Mutating a minibinder against a U2A'/phosphoprotein 32 family A domain protein

The starting design is an 87-residue minibinder that lays its second and third helices against a U2A'/phosphoprotein 32 family A C-terminal domain-containing protein from Cucujiformia. The structures and binding changes described here are all computed, and none has been measured.

Target sequence: MFFFCFSINKINSLADFQYCKRLEELYIRQNDIRDLNEVVYLQNLSNLKNLWLGENPCSNTEGYRRAVLKALPQLQKLDNIAVTQEELRDAQRNGR

Starting binder: MSLSAEETKKLFRKKLEDFKRKAKEIDESGESPEEKIEQLEEIFSEVNKEFVEAISEGVGAKEIQKIQNEMSRYFLKILHRLVKKLQ

Co-folded model of the target and the binder:
Amino acid sequence: MFFFCFSINKINSLADFQYCKRLEELYIRQNDIRDLNEVVYLQNLSNLKNLWLGENPCSNTEGYRRAVLKALPQLQKLDNIAVTQEELRDAQRNGR
Amino acid sequence: MSLSAEETKKLFRKKLEDFKRKAKEIDESGESPEEKIEQLEEIFSEVNKEFVEAISEGVGAKEIQKIQNEMSRYFLKILHRLVKKLQ
Repeated sequence: MFFFCFSINKINSLADFQYCKRLEELYIRQNDIRDLNEVVYLQNLSNLKNLWLGENPCSNTEGYRRAVLKALPQLQKLDNIAVTQEELRDAQRNGR
Repeated sequence: MSLSAEETKKLFRKKLEDFKRKAKEIDESGESPEEKIEQLEEIFSEVNKEFVEAISEGVGAKEIQKIQNEMSRYFLKILHRLVKKLQ
């Protein structure tokens, strides 16, 4: 299992992780990711199933969970809450 | 299991130094940046699991977390440098 844990490390960008092709779980809670669009860098990580991004500035964005799931439909869990097929369908349906 | 907090701390300090040595060897190797990132990812993921497991067991968890954070910063520094070579 390829898993990275970076809690409380003042990380402000996800760009470098786009090259970590084997990554399955990323725990990056309590860092400094400000722009929710950073999650797009994780889009091609087809093995990424579990993301914990809570307690970052970007997680205070209205519609945060829906936006993350729209960008990362491969996720099975976000912030320790299981992702449902209904959520995924809803996140994709409106073109948002 | 039965290691003391002090013994656990010493063990993980050694794991940190071993990781730093291996990561430096990868960074300085003649491999492509892509191959270096793959190797770095593998060794980081393996040792990171050991840290997380030790922290969950509770013995010396606060100090082990500090060591893990140091390891993480070292990993990210090298990763960033390698990614720059791809761009």

Binder helix 2 follows the target's N-terminal stretch from Met1 to Cys5, which is rich in phenylalanine, and also reaches target Arg22. Helix 3 covers the target's Phe6, Asn9 and Ile11 and the region from Asp16 to Cys20. Each candidate mutates the binder and is compared with the baseline, the best design up to that point.

1. Carrying N69Y+L79N, the binder is predicted to bind far more weakly than the baseline. At binder position 69, tyrosine lies against target Asn9 and Ile11 but gives up asparagine's hydrogen bond to Asn9. Binder Leu79 rests on target Asp16 and Cys20, whereas Asn79 only grazes Tyr19 and Cys20. Losing that hydrophobic cover is a plausible cause, though either mutation could contribute. The starting design stays.

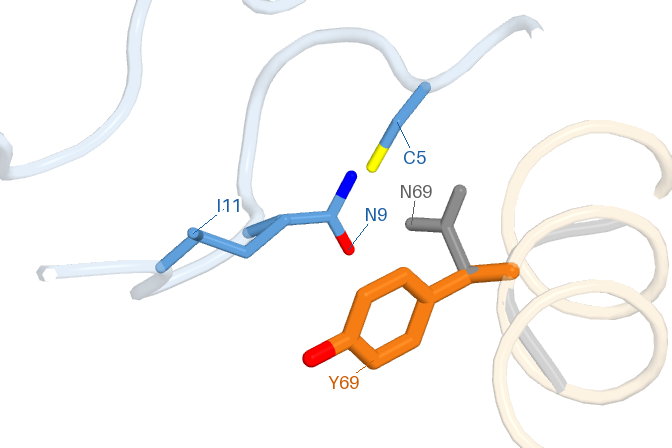
N69Y near target Cys5, Asn9 and Ile11, with the old binder overlaid on the new pose, the old side chain gray, the new one orange and target residues blue. In every panel, a dashed line is a polar contact in that particular model; the text counts only contacts that most of the models share.

2. K49R is expected to leave the binder on par with the baseline. Like lysine, arginine on helix 2 hydrogen-bonds to the backbone of target Met1 and leans on Phe3, although it no longer nestles against Met1. Both side chains are long and positively tipped, which probably makes them interchangeable here. Lysine stays.

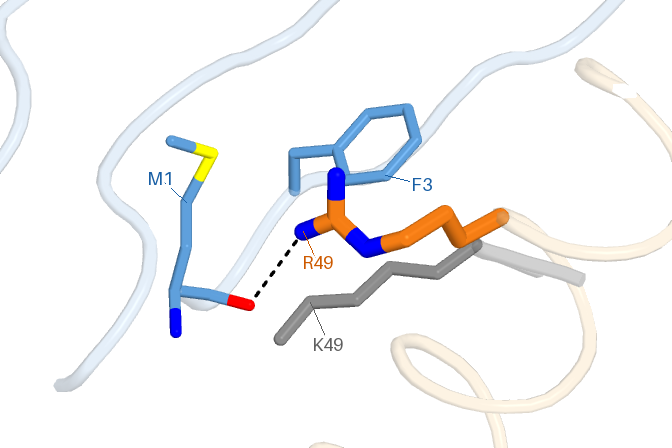
K49R beside target Met1 and Phe3.

3. V52L+L79F is a strongly affinity-reducing change in the model. Each larger side chain keeps its target partners: Phe3 and Cys5 for position 52, Asp16 and Cys20 for 79. Elsewhere, binder Gln68 and Ser72 gain hydrogen bonds to the target's Cys5 backbone, but binder Ile37 leaves Tyr19, Leu76 leaves Phe17, and Glu41 loses its bond to the Arg22 backbone. The added bulk may disturb how the helices sit. Neither mutation is kept.

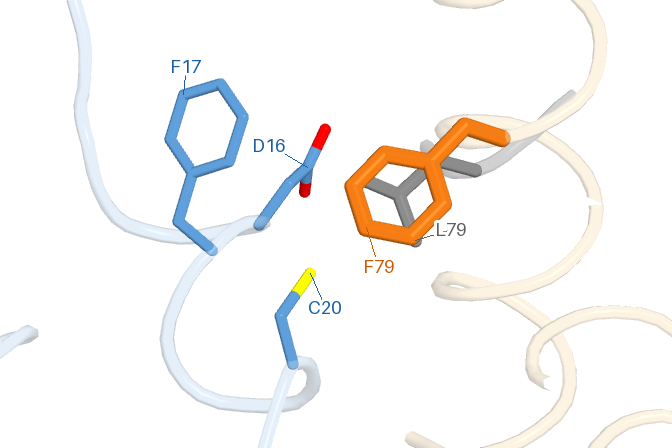
L79F with target Asp16, Phe17 and Cys20.

4. The predicted effect of L79Y on binding is a large reduction. Tyrosine keeps target Asp16 but loses Cys20. Again binder Ile37 leaves target Tyr19 and binder Glu41 loses its bond to the Arg22 backbone. New contacts, a salt bridge from Glu41 to Arg22 and binder Gln65 against target Ile8, do not compensate. This mutation comes alone, so it suggests that an aromatic ring fits poorly in leucine's space. Leu79 stays.

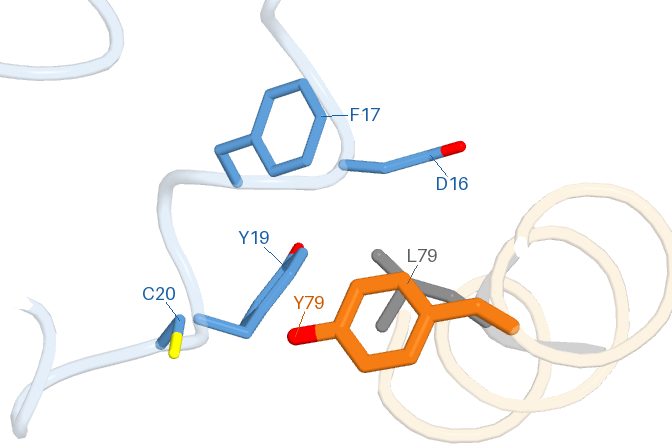
L79Y among target Asp16, Phe17, Tyr19 and Cys20.

5. Under S72A, computed binding is essentially unaffected. Serine and alanine on helix 3 both sit against target Phe6. The serine makes no hydrogen bond to the target in the baseline, so its hydroxyl seems dispensable. The baseline is unchanged.

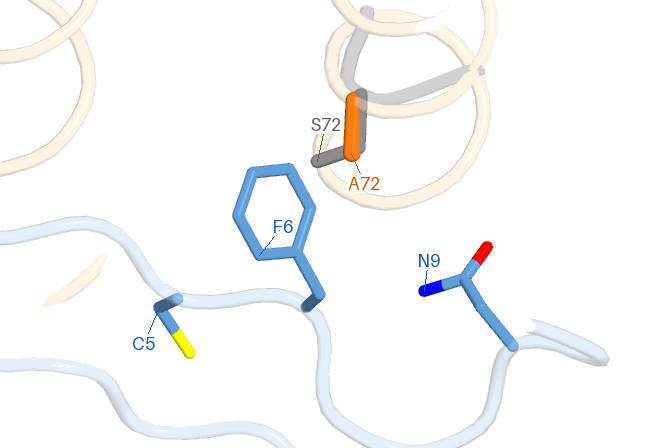
S72A near target Cys5, Phe6 and Asn9.

6. Carrying E41A, the binder is improved in predicted binding. The glutamate on helix 2 touches target Phe2, Phe4, Cys20 and Arg22 and hydrogen-bonds to the backbone of Lys21 and Arg22. Alanine keeps only the two phenylalanines. Fewer contacts can be better: burying a carboxylate beside aromatic rings means stripping away its water, and a methyl group presumably avoids that cost while fitting more easily. E41A becomes the baseline.

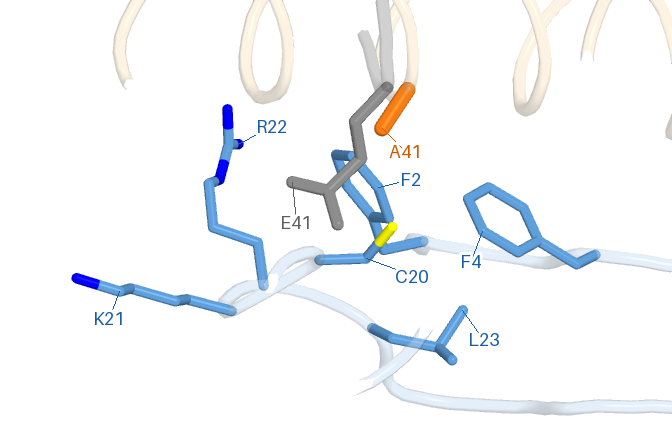
E41A with target Phe2, Phe4, Cys20, Lys21, Arg22 and Leu23.

7. S45N+N48G is modelled as on par with the baseline. Binder Asn45 retains serine's contact with target Phe2 and its hydrogen bond to the Phe3 backbone, but not its contact with Phe4. Gly48 gives up asparagine's hold on the Cys5 backbone, and binder Glu42 slips off Phe2. New hydrogen bonds from binder Gln65 and Asn69 to target Ser7 may offset these losses. The pair is dropped.

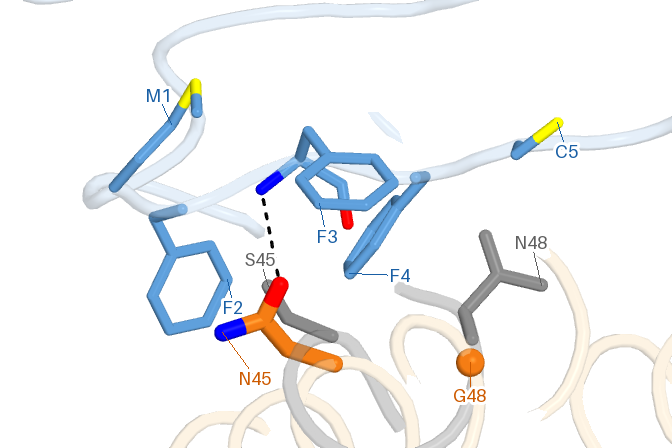
S45N+N48G along target Met1 through Cys5.

8. K49R, now on the E41A background, is predicted to be affinity-neutral. In this baseline the binder's lysine touches only target Phe3, and arginine adds a hydrogen bond to the Met1 backbone. A bond to a chain terminus, which is often mobile, may be worth little. Lysine stays.

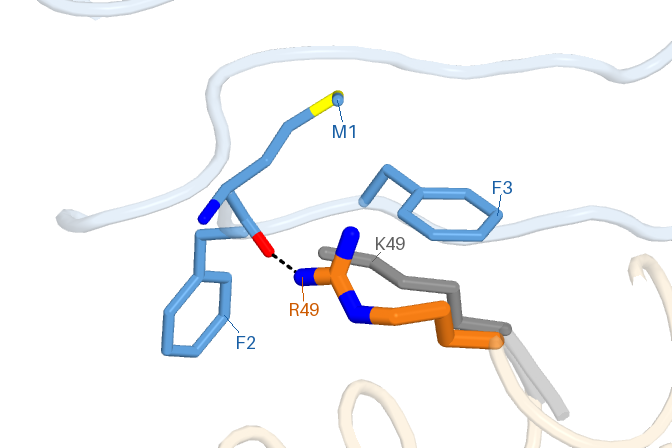
K49R near target Met1, Phe2 and Phe3.

9. The computed effect of E38D+V83A on binding is an improvement. Binder Asp38 keeps the salt bridge to target Arg22 without glutamate's additional packing, and Ala83 still meets target Asp16 and Tyr19. Binder Ile37 gains a contact with Cys20, and Ser45 a hydrogen bond to the Met1 backbone. Shorter side chains may let the helices settle closer, but neither mutation can be credited alone. Both join E41A in the baseline.

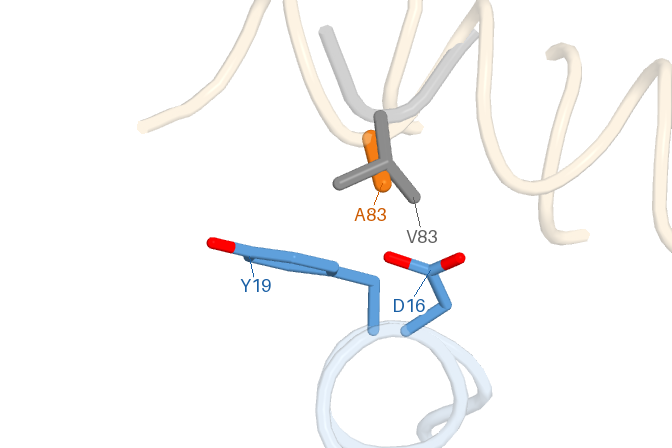
V83A against target Asp16 and Tyr19.

10. Under L79A+L86E, predicted binding is much worse. Binder Leu79 now contacts target Asp16, Phe17 and Cys20, and alanine holds none of them steadily. Glu86 still lies against target Tyr19, though it puts a charge where leucine offers a nonpolar surface. Binder Ile37 loses Cys20 and Ala83 loses Asp16, while Glu34 gains a salt bridge to target Lys21. A gap at 79 is a likely culprit, without clearing L86E. Both are discarded.

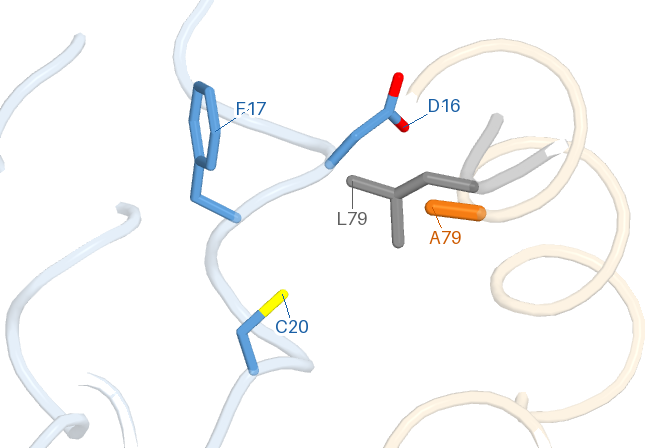
L79A facing target Asp16, Phe17 and Cys20.

11. Carrying L86I, the binder is about unchanged in modelled binding. Either isomer, at the end of helix 3, rests against target Tyr19. This peripheral contact apparently tolerates a change in branching. Leucine is retained.

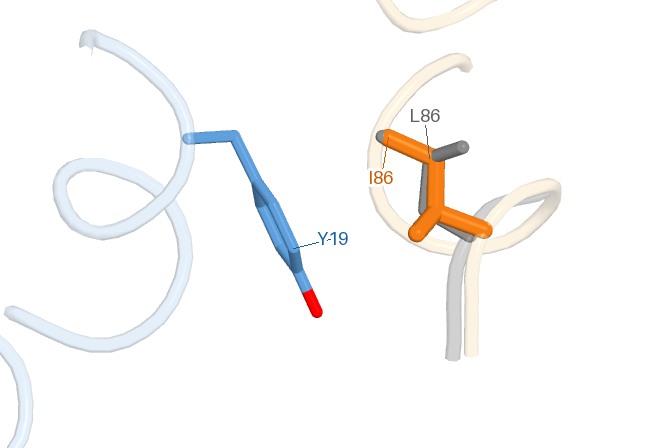
L86I next to target Tyr19.

12. A41I is expected to make the binder inferior to the baseline. Here binder Ala41 touches target Phe4, and isoleucine trades that for Phe2 and Cys20. Binder Asp38 loses its salt bridge to Arg22, Glu42 loses Phe2, and Ser45 loses Phe4. Since alanine outranks both glutamate and isoleucine, small size seems to matter beyond simply removing a charge. Ala41 stays.

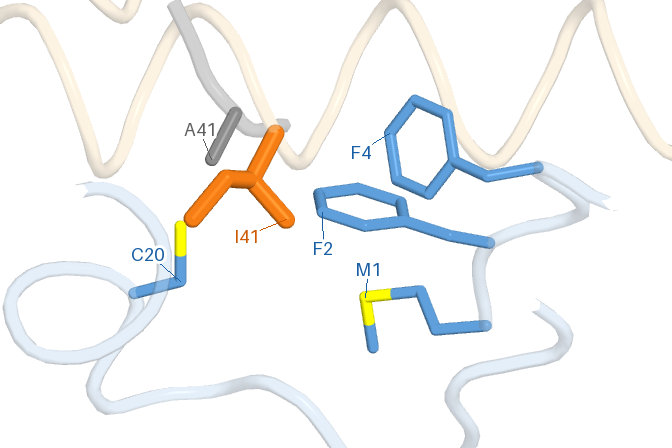
A41I among target Met1, Phe2, Phe4 and Cys20.

13. N69D is affinity-neutral in the prediction. The binder's asparagine touches and hydrogen-bonds to target Asn9, while aspartate bonds to Ser7 instead. This target loop offers alternative polar partners, so one bond probably substitutes for the other. The baseline holds.

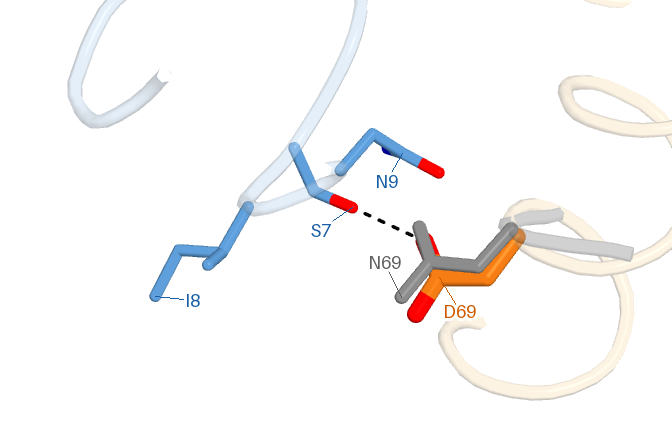
N69D beside target Ser7, Ile8 and Asn9.

14. The modelled effect of A41Y+N48W on binding is a large reduction. Binder Tyr41 leaves target Phe4 for Arg22 and Leu23, and Trp48 touches Cys5 without asparagine's backbone hydrogen bond. The whole pose shifts: binder Asn69 picks up target Ile8, but Asp38 loses its Arg22 salt bridge, Glu42 loses Phe2, and Phe44 loses Phe4. Helix 2 seems unable to accommodate this much bulk in its original place. Neither mutation is kept.

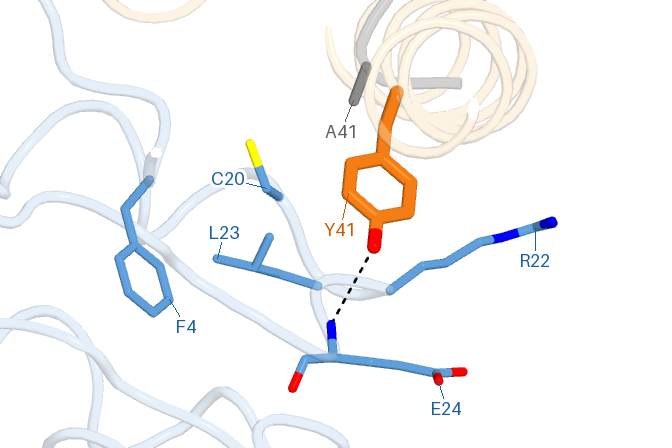
A41Y with target Phe4, Cys20, Arg22, Leu23 and Glu24.

15. Under S45Y+N69T, binding is predicted to be worse. Binder Ser45 hydrogen-bonds to the backbone of target Met1 and Phe3 and touches Phe2 and Phe4, whereas tyrosine keeps only Phe2. Binder Asn48 also lets go of Cys5, and Lys49 loses its bond to Met1. Thr69 merely brushes target Asn9, although binder Arg73 now bonds to it. Disruption along the target's N-terminal backbone is a reasonable explanation, but the mutations are not separated. The baseline stands.

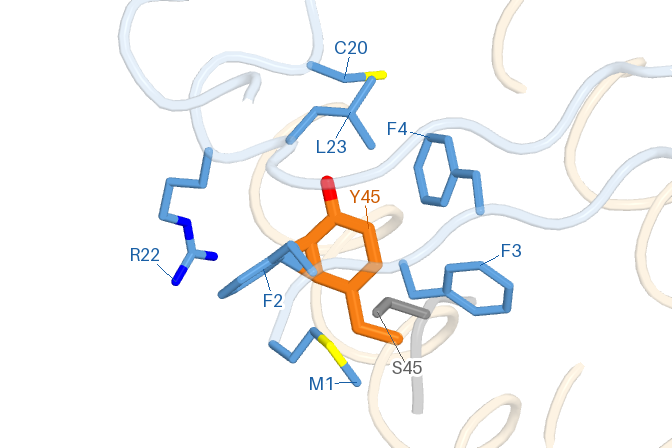
S45Y near target Met1 through Phe4, Cys20, Arg22 and Leu23.

16. Carrying E42D, the binder is essentially unchanged in computed binding. The shorter acid on helix 2 preserves both the contact with target Phe2 and the salt bridge to Arg22, perhaps because arginine is flexible enough to adjust. Glu42 stays.

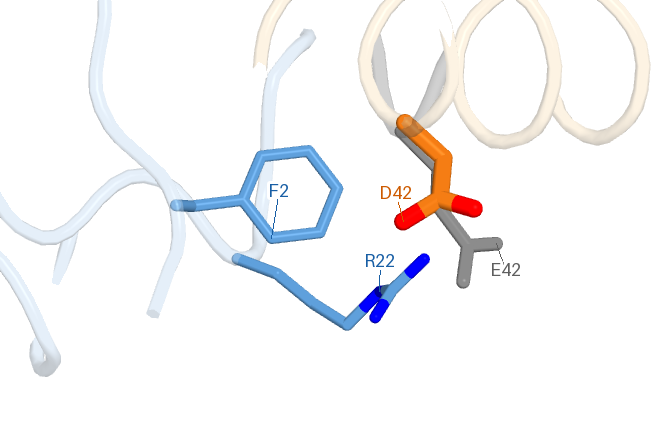
E42D with target Phe2 and Arg22.

17. E42N is likewise expected to put the binder on par with the baseline. Asparagine still touches target Phe2 but cannot form a salt bridge to Arg22. That bridge thus appears to add little, possibly because binder Asp38 already pairs with the same arginine. Nothing is carried forward.

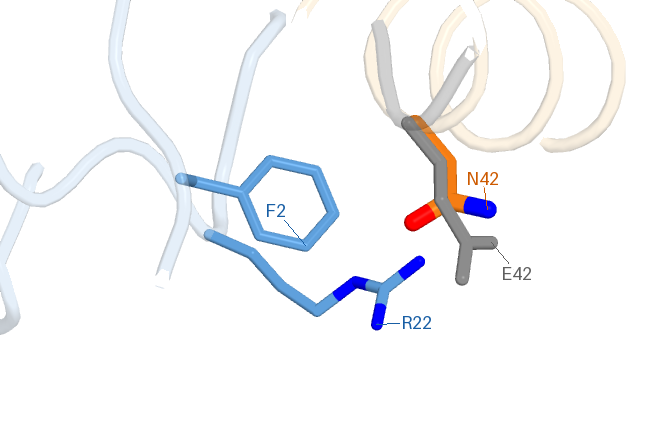
E42N with target Phe2 and Arg22.

18. D38E+E42K is modelled as an affinity-neutral change. Binder Glu38 bridges to target Arg22 just as aspartate does, while Lys42 keeps Phe2 and loses its own bridge. Even charge reversal at 42 is tolerated in this pairing. The return to Glu38 hints that V83A matters more in candidate 9, but E42K clouds the comparison. The baseline remains.

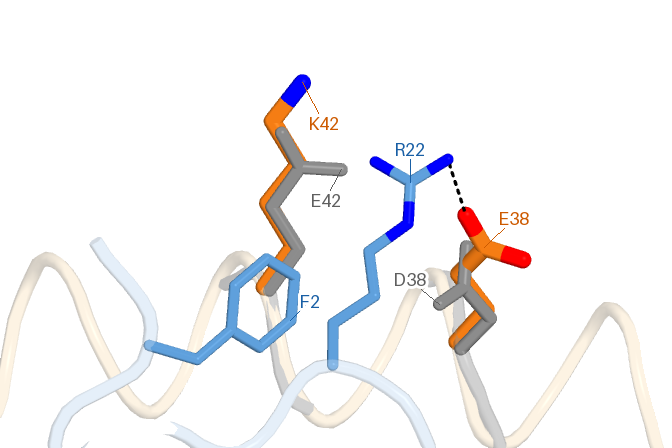
D38E+E42K near target Phe2 and Arg22.

19. The predicted effect of A41Y+S72T on binding is a large reduction. Binder Tyr41 again leaves target Phe4 for Arg22 and Leu23, this time hydrogen-bonding to the Arg22 backbone. Thr72 loses Phe6 and only skims Cys5 and Asn9. Binder Glu42 loses Phe2, Phe44 loses Phe6, and Ser45 loses its bond to Met1. Tyr41 is shared with candidate 14, making crowding there the leading suspect, although it is never tested alone. The pair is dropped.

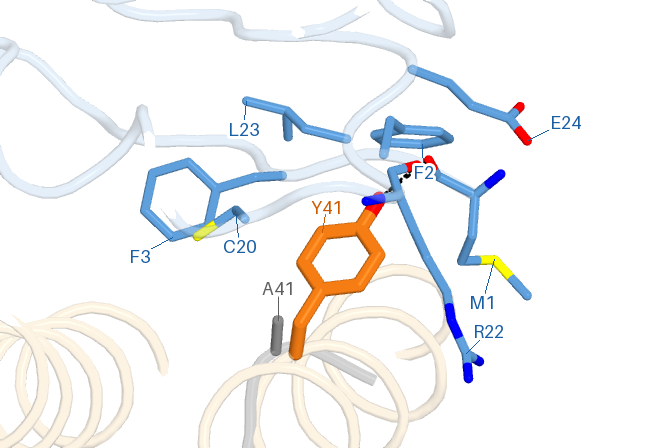
A41Y near target Met1 through Phe3, Cys20 and Arg22 through Glu24.

The best design overall is candidate 9, carrying E38D+E41A+V83A. It is predicted to bind better than the starting design, and its interface is modelled with confidence.

Final binder: MSLSAEETKKLFRKKLEDFKRKAKEIDESGESPEEKIDQLAEIFSEVNKEFVEAISEGVGAKEIQKIQNEMSRYFLKILHRLAKKLQ

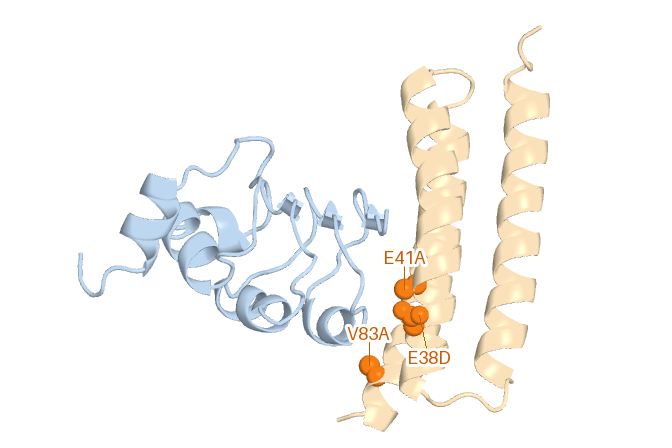
The whole final complex, with the target pale blue, the binder pale orange and the side chains that differ from the start as orange spheres.

For this target, the predictions favor a close hydrophobic fit with little excess bulk. The clearest preferences are at binder positions 41 and 79. Position 41, beside target Phe4, does best as alanine, ahead of glutamate and isoleucine. Position 79 favors leucine against target Asp16, Phe17 and Cys20: every candidate replacing it, whether with a smaller, polar or aromatic residue, is predicted to bind far more weakly, though only tyrosine is tested alone. Binder Phe44, Phe75 and Leu76 cover the patch around target Phe4 and Phe6, and Ile37 and His80 meet Tyr19 and Asp16 respectively, but none of these is varied.

Around that core, the favored design has compact polar residues at binder positions 45 and 48 bonding to the target's N-terminal backbone, valine at 52, an acid at 38 facing target Arg22, and alanine at 83. There is latitude elsewhere in the binder: lysine or arginine at 49, asparagine or aspartate at 69, serine or alanine at 72, leucine or isoleucine at 86, and several polar or charged options at 42. The predictions argue against enlarging 41 or replacing Leu79 and, on evidence from paired mutations only, against aromatic rings at 45 or 48.